# Sequence changes in a minibinder against a DUF2202 protein

The target was a DUF2202 domain-containing protein from Euryarchaeota.

Target sequence: MNLTYTGELSEEEKEALLYIVEEEKLARDVYLTLYEKCNLTVFEMIAQSEQRHMDAVLMLIEKCNLTTPSTLDEVGVFENQELQELYNKLISMTTDKVEALKVGALIEETDIQDLVEWLTKVDNQDIIQVFGNLMKGSENHLRAFVRNLEVRGVSYEPQVLSEDQVNEILSSQ

Starting binder: EEDDYDDDEEEREDEEYQKNDFKTILKILKQYLEKIEGKDGADPKKIKRLEKVIKVLQEWADNDDGNDDFDNDIRVDDD

The predicted pose of the binder on its target:
């Protein structure tokens, strides 16, 4: 990646980077917590993937000289208050493995929806490429969570995205 | 390596999730574009940006066998 931008991002682009890095952190932190509660390997594996997603966004943040959120190394602590409240809510919802898997799928659907919305607000090609790759990762994560539900006899119902969107994601593997 | 063994690449080294996901992402984005184009008062900047995003990501999908990657070359490190 040849970085040619510095301090030229729009305010919306800066906002997108800061929001998305904490949203990927939300996914990582929830999955780390759910792994401790449920011992499902899928949570540990996907938490590692979310760290790589955070690192990709963080690279753009640092190259653009934005102030990095101070919370990235503290599990369950966020600068963005909406993400802090979402973390607290999601952790409190989980009582067993099936509910934990549904929380994972909810997070991935939310990430995809948010990325689509942010992509309507950015022009920088490096951001577009990184966010597109994050969408690709979130679709893979959704497939993994749904597969884990299916082996337990649970049919997945979309929680955020439309039925058509989820069906497209699940049928494309 | 210069040869094109599409079936082998897709099947064995398990790069399938990367190729398929761009196709799915593009469908989702095009559906969203169609939704906002159909609304009265749709923001022309938002539409133009989404059209650009679709073009950028479509080009990635078309060139997934080339030496193009999103972070350029994670594969050198994976092995």
């Amino acid at each position: 990646m040849n970085l040619t931008y510095t301090g030229e991002l729009s305010e919306e682009e800066k906002e997108a980077l800061l929001y998305i890095v904490e949203e990927e952190k939300l996914a990582r932190d929830v999955y780390l917590t759910l792994y401790e509660k449920c011992n499902l390997t899928v949570f540990e594996m996907i938490a590692q993937s979310e760290q790589r997603h955070m690192d990709a966004v963080l690279m753009l943040i640092e190259k653009c000289n934005l102030t990095t959120p101070s919370t990235l190394d503290e599990v369950g602590v966020f600068e963005n208050q909406e993400l802090q409240e979402l973390y607290n809510k999601l952790i409190s919802m989980t009582t067993d493995k099936v509910e934990a898997l549904k929380v994972g799928a909810l997070i991935e659907e939310t990430d995809i929806q948010d990325l689509v919305e942010w992509l309507t607000k950015v022009d920088n090609q490096d951001i577009i490429q990184v966010f597109g790759n994050l969408m690709k990762g979130s679709e893979n994560h959704l497939r993994a969570f749904v597969r884990n539900l299916e082996v337990r006899g649970v049919s997945y119902e979309p929680q955020v995205l439309s039925e058509d969107q989820v069906n497209e994601i699940l049928s494309s593997q | 390596e210069e040869d094109d063994y599409d079936d082998d690449e897709e099947e064995r080294e398990d790069e399938e999730y990367q190729k398929n996901d761009f196709k799915t992402i593009l469908k989702i984005l095009k559906q969203y574009l169609e939704k906002i184009e159909g609304k009265d008062g749709a923001d022309p900047k938002k539409i133009k940006r989404l059209e650009k995003v679709i073009k950028v990501l479509q080009e990635w999908a078309d060139n997934d066998d080339g030496n193009d990657d999103f972070d350029n070359d994670i594969r050198v490190d994976d092995d």

All structures and outcomes were computed rather than measured, with each effect judged by comparing predicted interfaces.

## N20H/K52T

In the starting binder, the first parent, N20 had no steady target contact, and K52 hydrogen-bonded to the backbone of target D123. Predicted affinity was about the same with N20H/K52T, and the parent was kept. Neither new residue held a contact, but the pose shifted, bringing binder F70 to target R52 and H53. Such gains may have offset the lost bond.

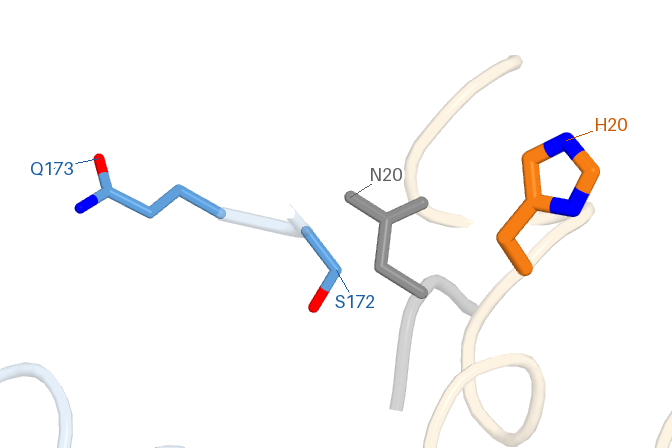
N20H near target S172 and Q173, with the old side chain gray, the new one orange and target residues blue. Only one of the repeated predictions is pictured each time, with dashes for its possible hydrogen bonds; the discussion ignores those that don't recur across predictions.

## K52E/L57G

This variant reversed the charge of binder K52, beside target D123, and removed the L57 side chain, which lay against target I128 and G132. It was predicted to bind far worse. No reliable pose emerged. Glycine may have destabilized binder helix 4, and glutamate may have repelled D123.

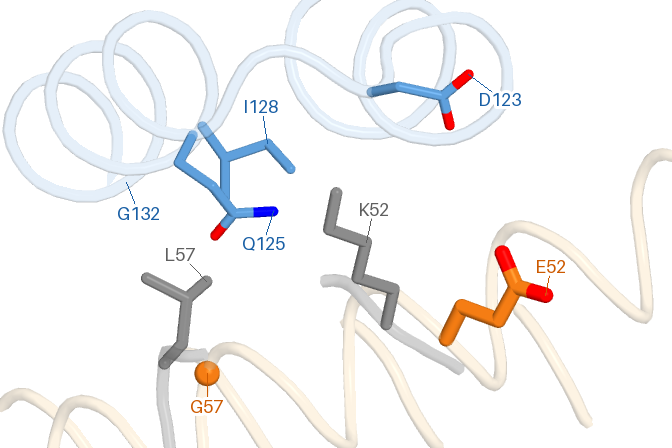
L57G and K52E with target D123, Q125, I128 and G132.

## F22H/L57G

Here L57G was paired with histidine in place of binder F22, which touched target K136. By the model, the variant was far less likely to bind, and it could not be placed with confidence. The recurrence pointed toward glycine at position 57, although that change was never tested alone.

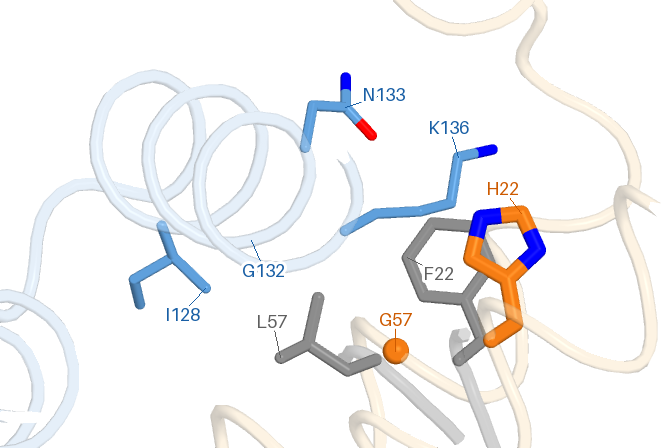
L57G and F22H with target I128, G132, N133 and K136.

## I28Y/L29A/N72Q

Binder I28 and L29, on helix 3, rested on target I169 and V116 respectively, while loop residue N72 had no steady partner. Predicted affinity decreased sharply when all three were changed. The pose was uncertain, but enlarging one hydrophobic side chain and shortening its neighbor plausibly spoiled the fit of the helix.

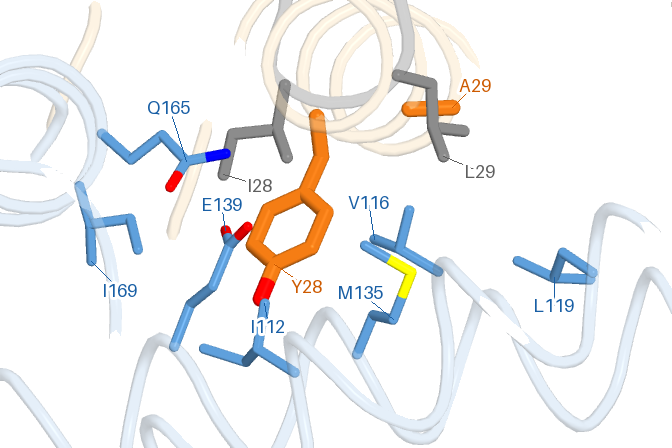
I28Y and L29A laid onto the parent's pose, with target residues including V116, L119, M135 and I169.

## D21T/K52R/L57N

These changes replaced binder D21, against target K136; K52, bonded to target D123; and L57, against target I128 and G132. The variant was expected to be a weaker binder and had no dependable pose. Asparagine, being polar and a poor helix former, may have been ill suited beside I128.

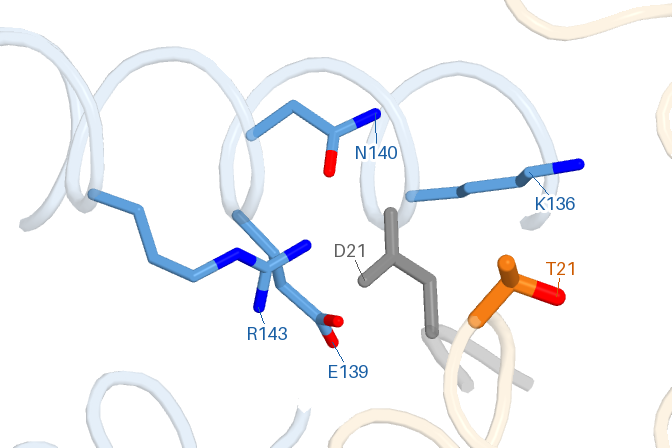
D21T with target K136, E139, N140 and R143.

## K46Y/K52Q/W60R

Along binder helix 4, K46 formed a salt bridge with target E117 and touched T120, K52 bonded to target D123, and W60 lay on target Q129. The modelled interface deteriorated on replacing them. Loss of the salt bridge or the large aromatic ring could have contributed, but no trustworthy pose was available to show it.

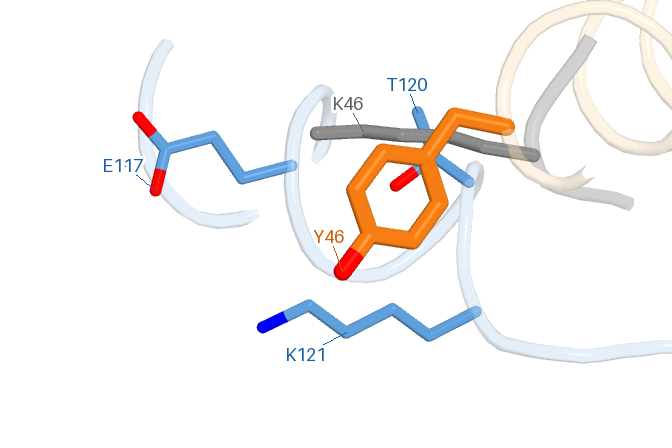
K46Y with target E117, T120 and K121.

## Y32Q/L57A

Binder Y32 covered target V116 and T120 and hydrogen-bonded to E117, while L57 met target I128 and G132. Shrinking both left predicted binding essentially unchanged, and the parent stayed. In a shifted pose, Q32 kept the V116 contact and A57 had no steady partner, but binder W60 settled on I128 and G132. That may have compensated for the leucine, with alanine preserving the helix better than glycine or asparagine.

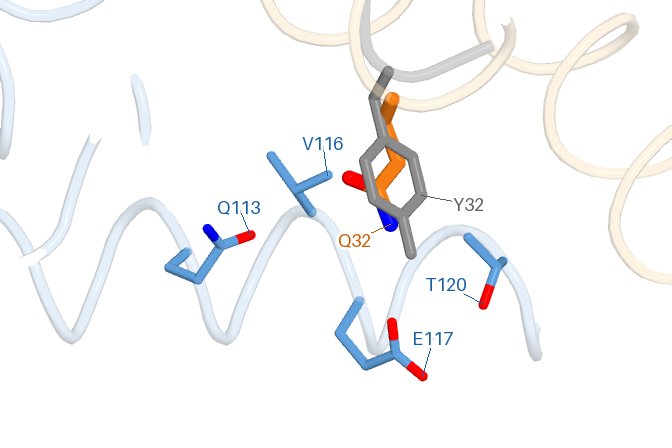
Y32Q with target Q113, V116, E117 and T120.

## Y17W/L29E/F70T

Before these changes, binder Y17 grazed target N140, L29 contacted target V116, and loop residue F70 contacted target N133. The variant was expected to be a much weaker binder, with no well-defined pose. Both variants that replaced L29 had fared badly, suggesting a need for a sizable nonpolar side chain there, though each carried other changes.

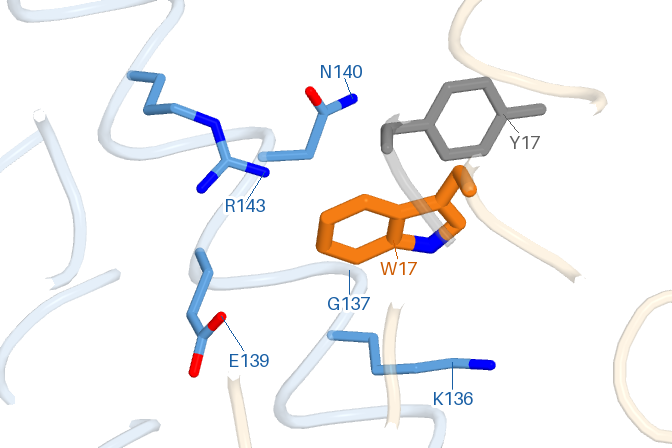
Y17W with target K136, G137, E139, N140 and R143.

## I25V/K27N

On binder helix 3, I25 sat against target M135 and K136, and K27 formed a salt bridge with target E168. Predicted affinity increased greatly with I25V/K27N, which became the parent.

V25 kept both contacts, and N27 hydrogen-bonded to E168. The pose shifted, and binder T24 gained hydrogen bonds to target E139 and R143. The shorter side chains may have let the helix seat more favorably, although neither change could be credited alone.

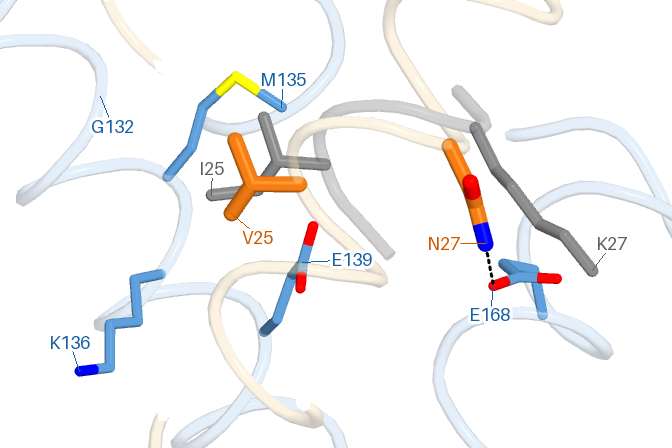
I25V and K27N with target G132, M135, K136, E139 and E168.

## L50F/K52R/D68G

In the new parent, L50 touched target T120, K52 bonded to the backbone of target D123, and D68 had no steady contact. The variant was predicted to bind worse. F50 additionally reached target L119 and R52 kept the bond, but binder F70 left target A56 and V76 left target R147. Crowding by phenylalanine or a loop loosened by glycine could have been responsible.

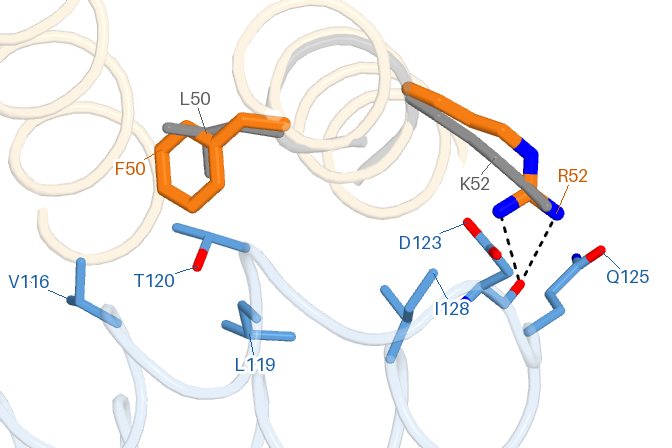
L50F and K52R with target residues including L119, T120 and D123.

## Y32L/W60T/V76Y

Binder Y32 engaged target V116, E117 and T120; W60 lay on target Q129 and N133; and V76 met target R147, N148 and V151. Replacing them made little difference to predicted affinity, and the changes were dropped. L32 and T60 made only glancing contacts, and Y76 made no steady one. These losses did not explain the neutral outcome.

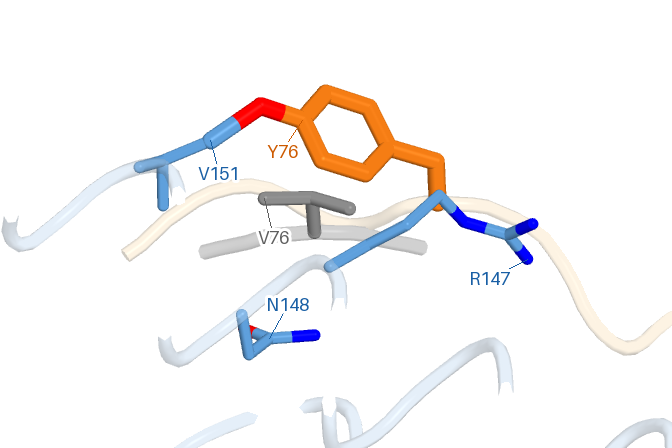
V76Y with target R147, N148 and V151.

## D21P/K52R/R75K

Binder D21 contacted target K136, K52 bonded to target D123, and R75 brushed target V42, M45 and N148. By the model, this variant was about as likely to bind as the parent, which was retained. Binder P21 and R52 preserved the old contacts, and K75 remained peripheral, which probably explained the tolerance.

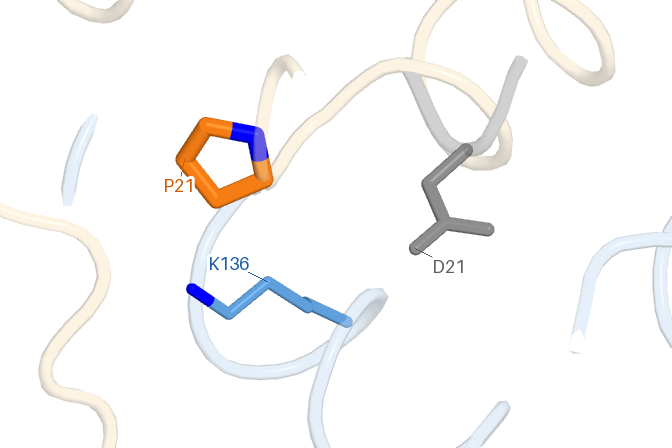
D21P beside target K136, with the parent laid onto the variant's pose.

## D8A/T24I/V53A

Binder D8 had no steady contact, T24 hydrogen-bonded to target E139 and R143 and touched S172, and V53 rested on target L119 and I128. The modelled interface improved with D8A/T24I/V53A, and this variant became the parent.

I24 gave up the hydrogen bonds and lay against target E139, E168, I169 and S172, while the backbone of binder V25 bonded to E139. A53 kept its partners, and nearby binder R49 and K52 gained contacts with target V122 and D123. Broader nonpolar packing at position 24 and a closer approach of helix 4 were both plausible causes.

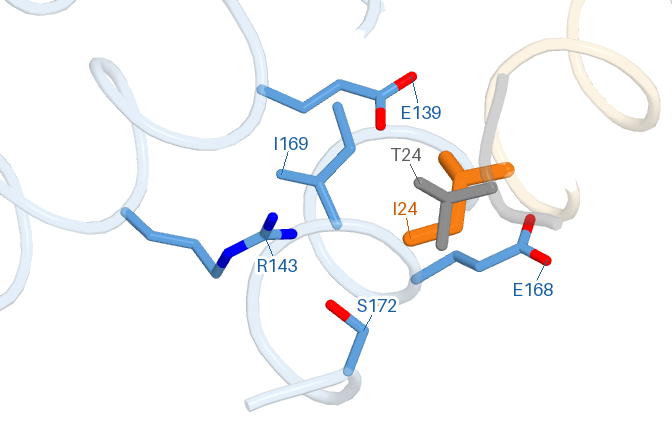
T24I with target E139, R143, E168, I169 and S172.

## E10I/K46D

This variant changed binder E10, which lacked a steady partner, and reversed the charge of K46, which paired with target E117. Predicted affinity held level, and the parent was kept. In a shifted pose, I10 skimmed target V42 and A144, and D46 formed a salt bridge with target K121. One ion pair apparently substituted for another.

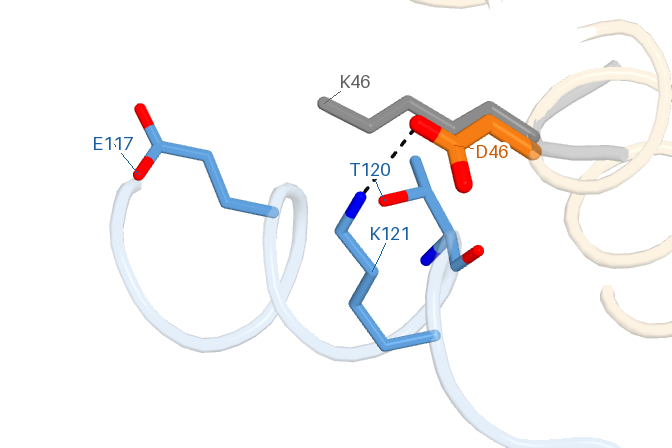
K46D with target E117, T120 and K121.

## D21W/V25L/R49K

Binder D21 touched target K136, V25 engaged target M135, K136 and E139, and R49 spanned target T120 to D123. Predicted affinity decreased with the three changes. W21 stayed on K136, and K49 kept the salt bridge to D123 but lost V122. L25 contacted G132 and M135, losing K136 and the backbone bond to E139. Leucine may have been too large, consistent with the earlier gain when isoleucine gave way to valine.

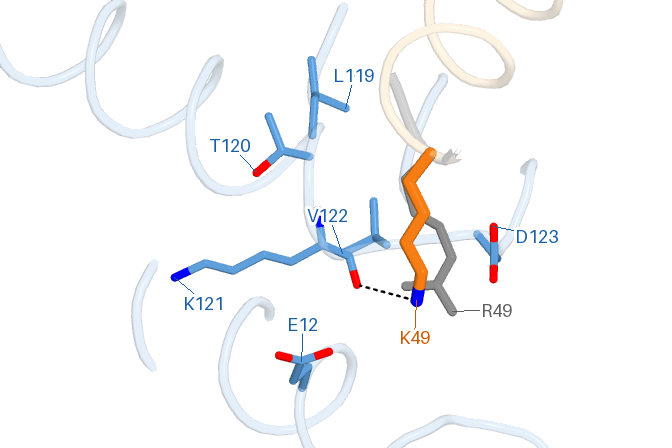
R49K with target residues including T120, K121, V122 and D123.

## E10I/D68N

Binder E10 held no steady contact, and D68 only grazed target N133 and K136. The variant was predicted to bind about equally well and was not carried forward. The pose shifted, I10 settled on target V42 and M45, and binder E1 and E13 formed salt bridges with target K97 and R147. These additions brought no evident benefit, for reasons the contacts did not reveal.

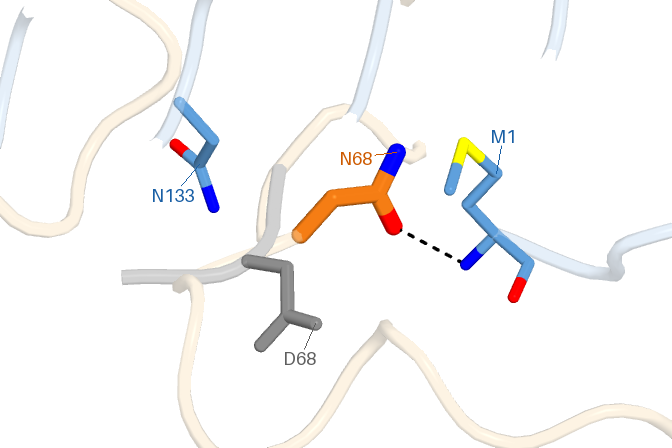
D68N with target M1 and N133.

## N20K/G66P

Neither binder N20, on helix 3, nor G66, in a loop, contacted the target consistently. With N20K/G66P the modelled interface was neither better nor worse, so the parent stood. Although the pose shifted, K20 only brushed target K136 and P66 found no partner, suggesting that both positions were peripheral.

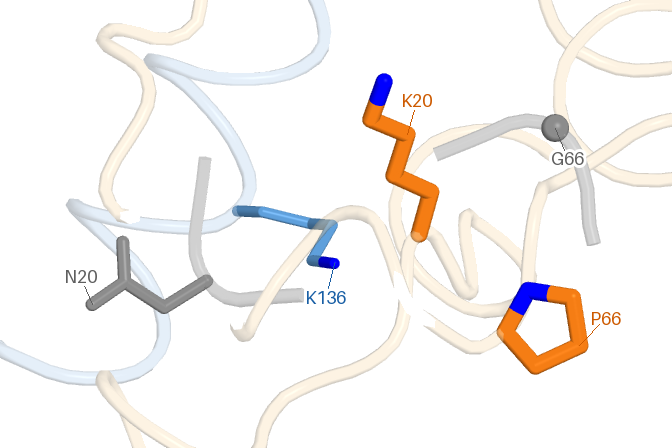
N20K and G66P with target K136, the parent laid onto the variant's pose.

## V25M/Y32I/L57V

Binder V25 lay on target M135 and K136, Y32 on target V116 and T120, and L57 on target I128 and G132. Changing all three made binding far less likely, by the model, and left no credible pose. Methionine may have overfilled position 25. Positions 32 and 57 had tolerated other replacements, but β-branched isoleucine and valine may have suited those helical sites less well.

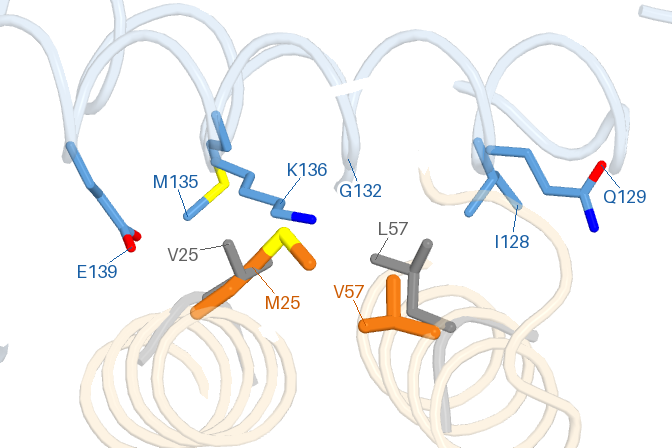
V25M and L57V with target residues including I128, G132, M135 and K136.

## D8A/T24I/I25V/K27N/V53A

The best design combined I25V/K27N with D8A/T24I/V53A. It was predicted to bind far better than the starting binder, and its interface was modelled with confidence.

Final binder: EEDDYDDAEEEREDEEYQKNDFKIVLNILKQYLEKIEGKDGADPKKIKRLEKAIKVLQEWADNDDGNDDFDNDIRVDDD

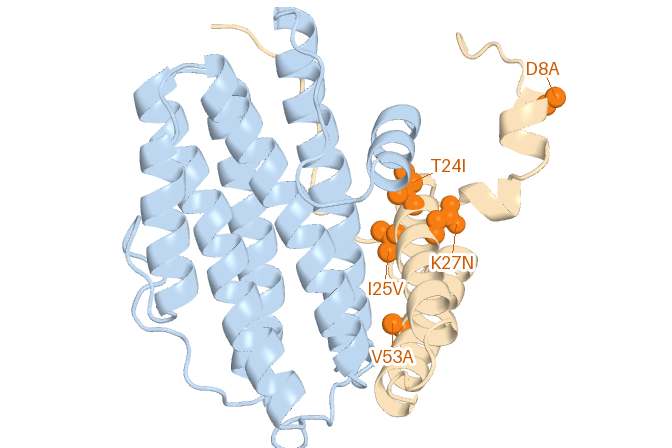
The final complex, with the target pale blue, the binder pale orange and side chains that differ from the start as orange spheres.

## What the predictions favored

Two binder helices carried most of the modelled interface. On helix 3, I24 met target E139 and I169, while V25, I28, L29 and Y32 covered the patch around target M135, L119 and V116. On helix 4, A53, V56 and L57 gathered around target I128, and K46, R49 and K52 formed salt bridges with target E117 or D123. Binder loop residues added contacts, notably F70 and D71 around target H53.

The predictions favored nonpolar side chains of the right size on the binder: isoleucine at 24, compact valine at 25, leucine at 29 and 57, and alanine at 53. These came with asparagine at 27, hydrogen-bonded to target E168. Binder position 46 accepted either charge, and 57 accepted alanine in a variant where W60 took over its contacts.

The predictions argued against larger residues at binder position 25, alanine or glutamate at 29, and glycine, asparagine or valine at 57. Extra contacts from the binder's N-terminal region brought no predicted gain. Because every variant combined changes, each of these single-position preferences remained an inference.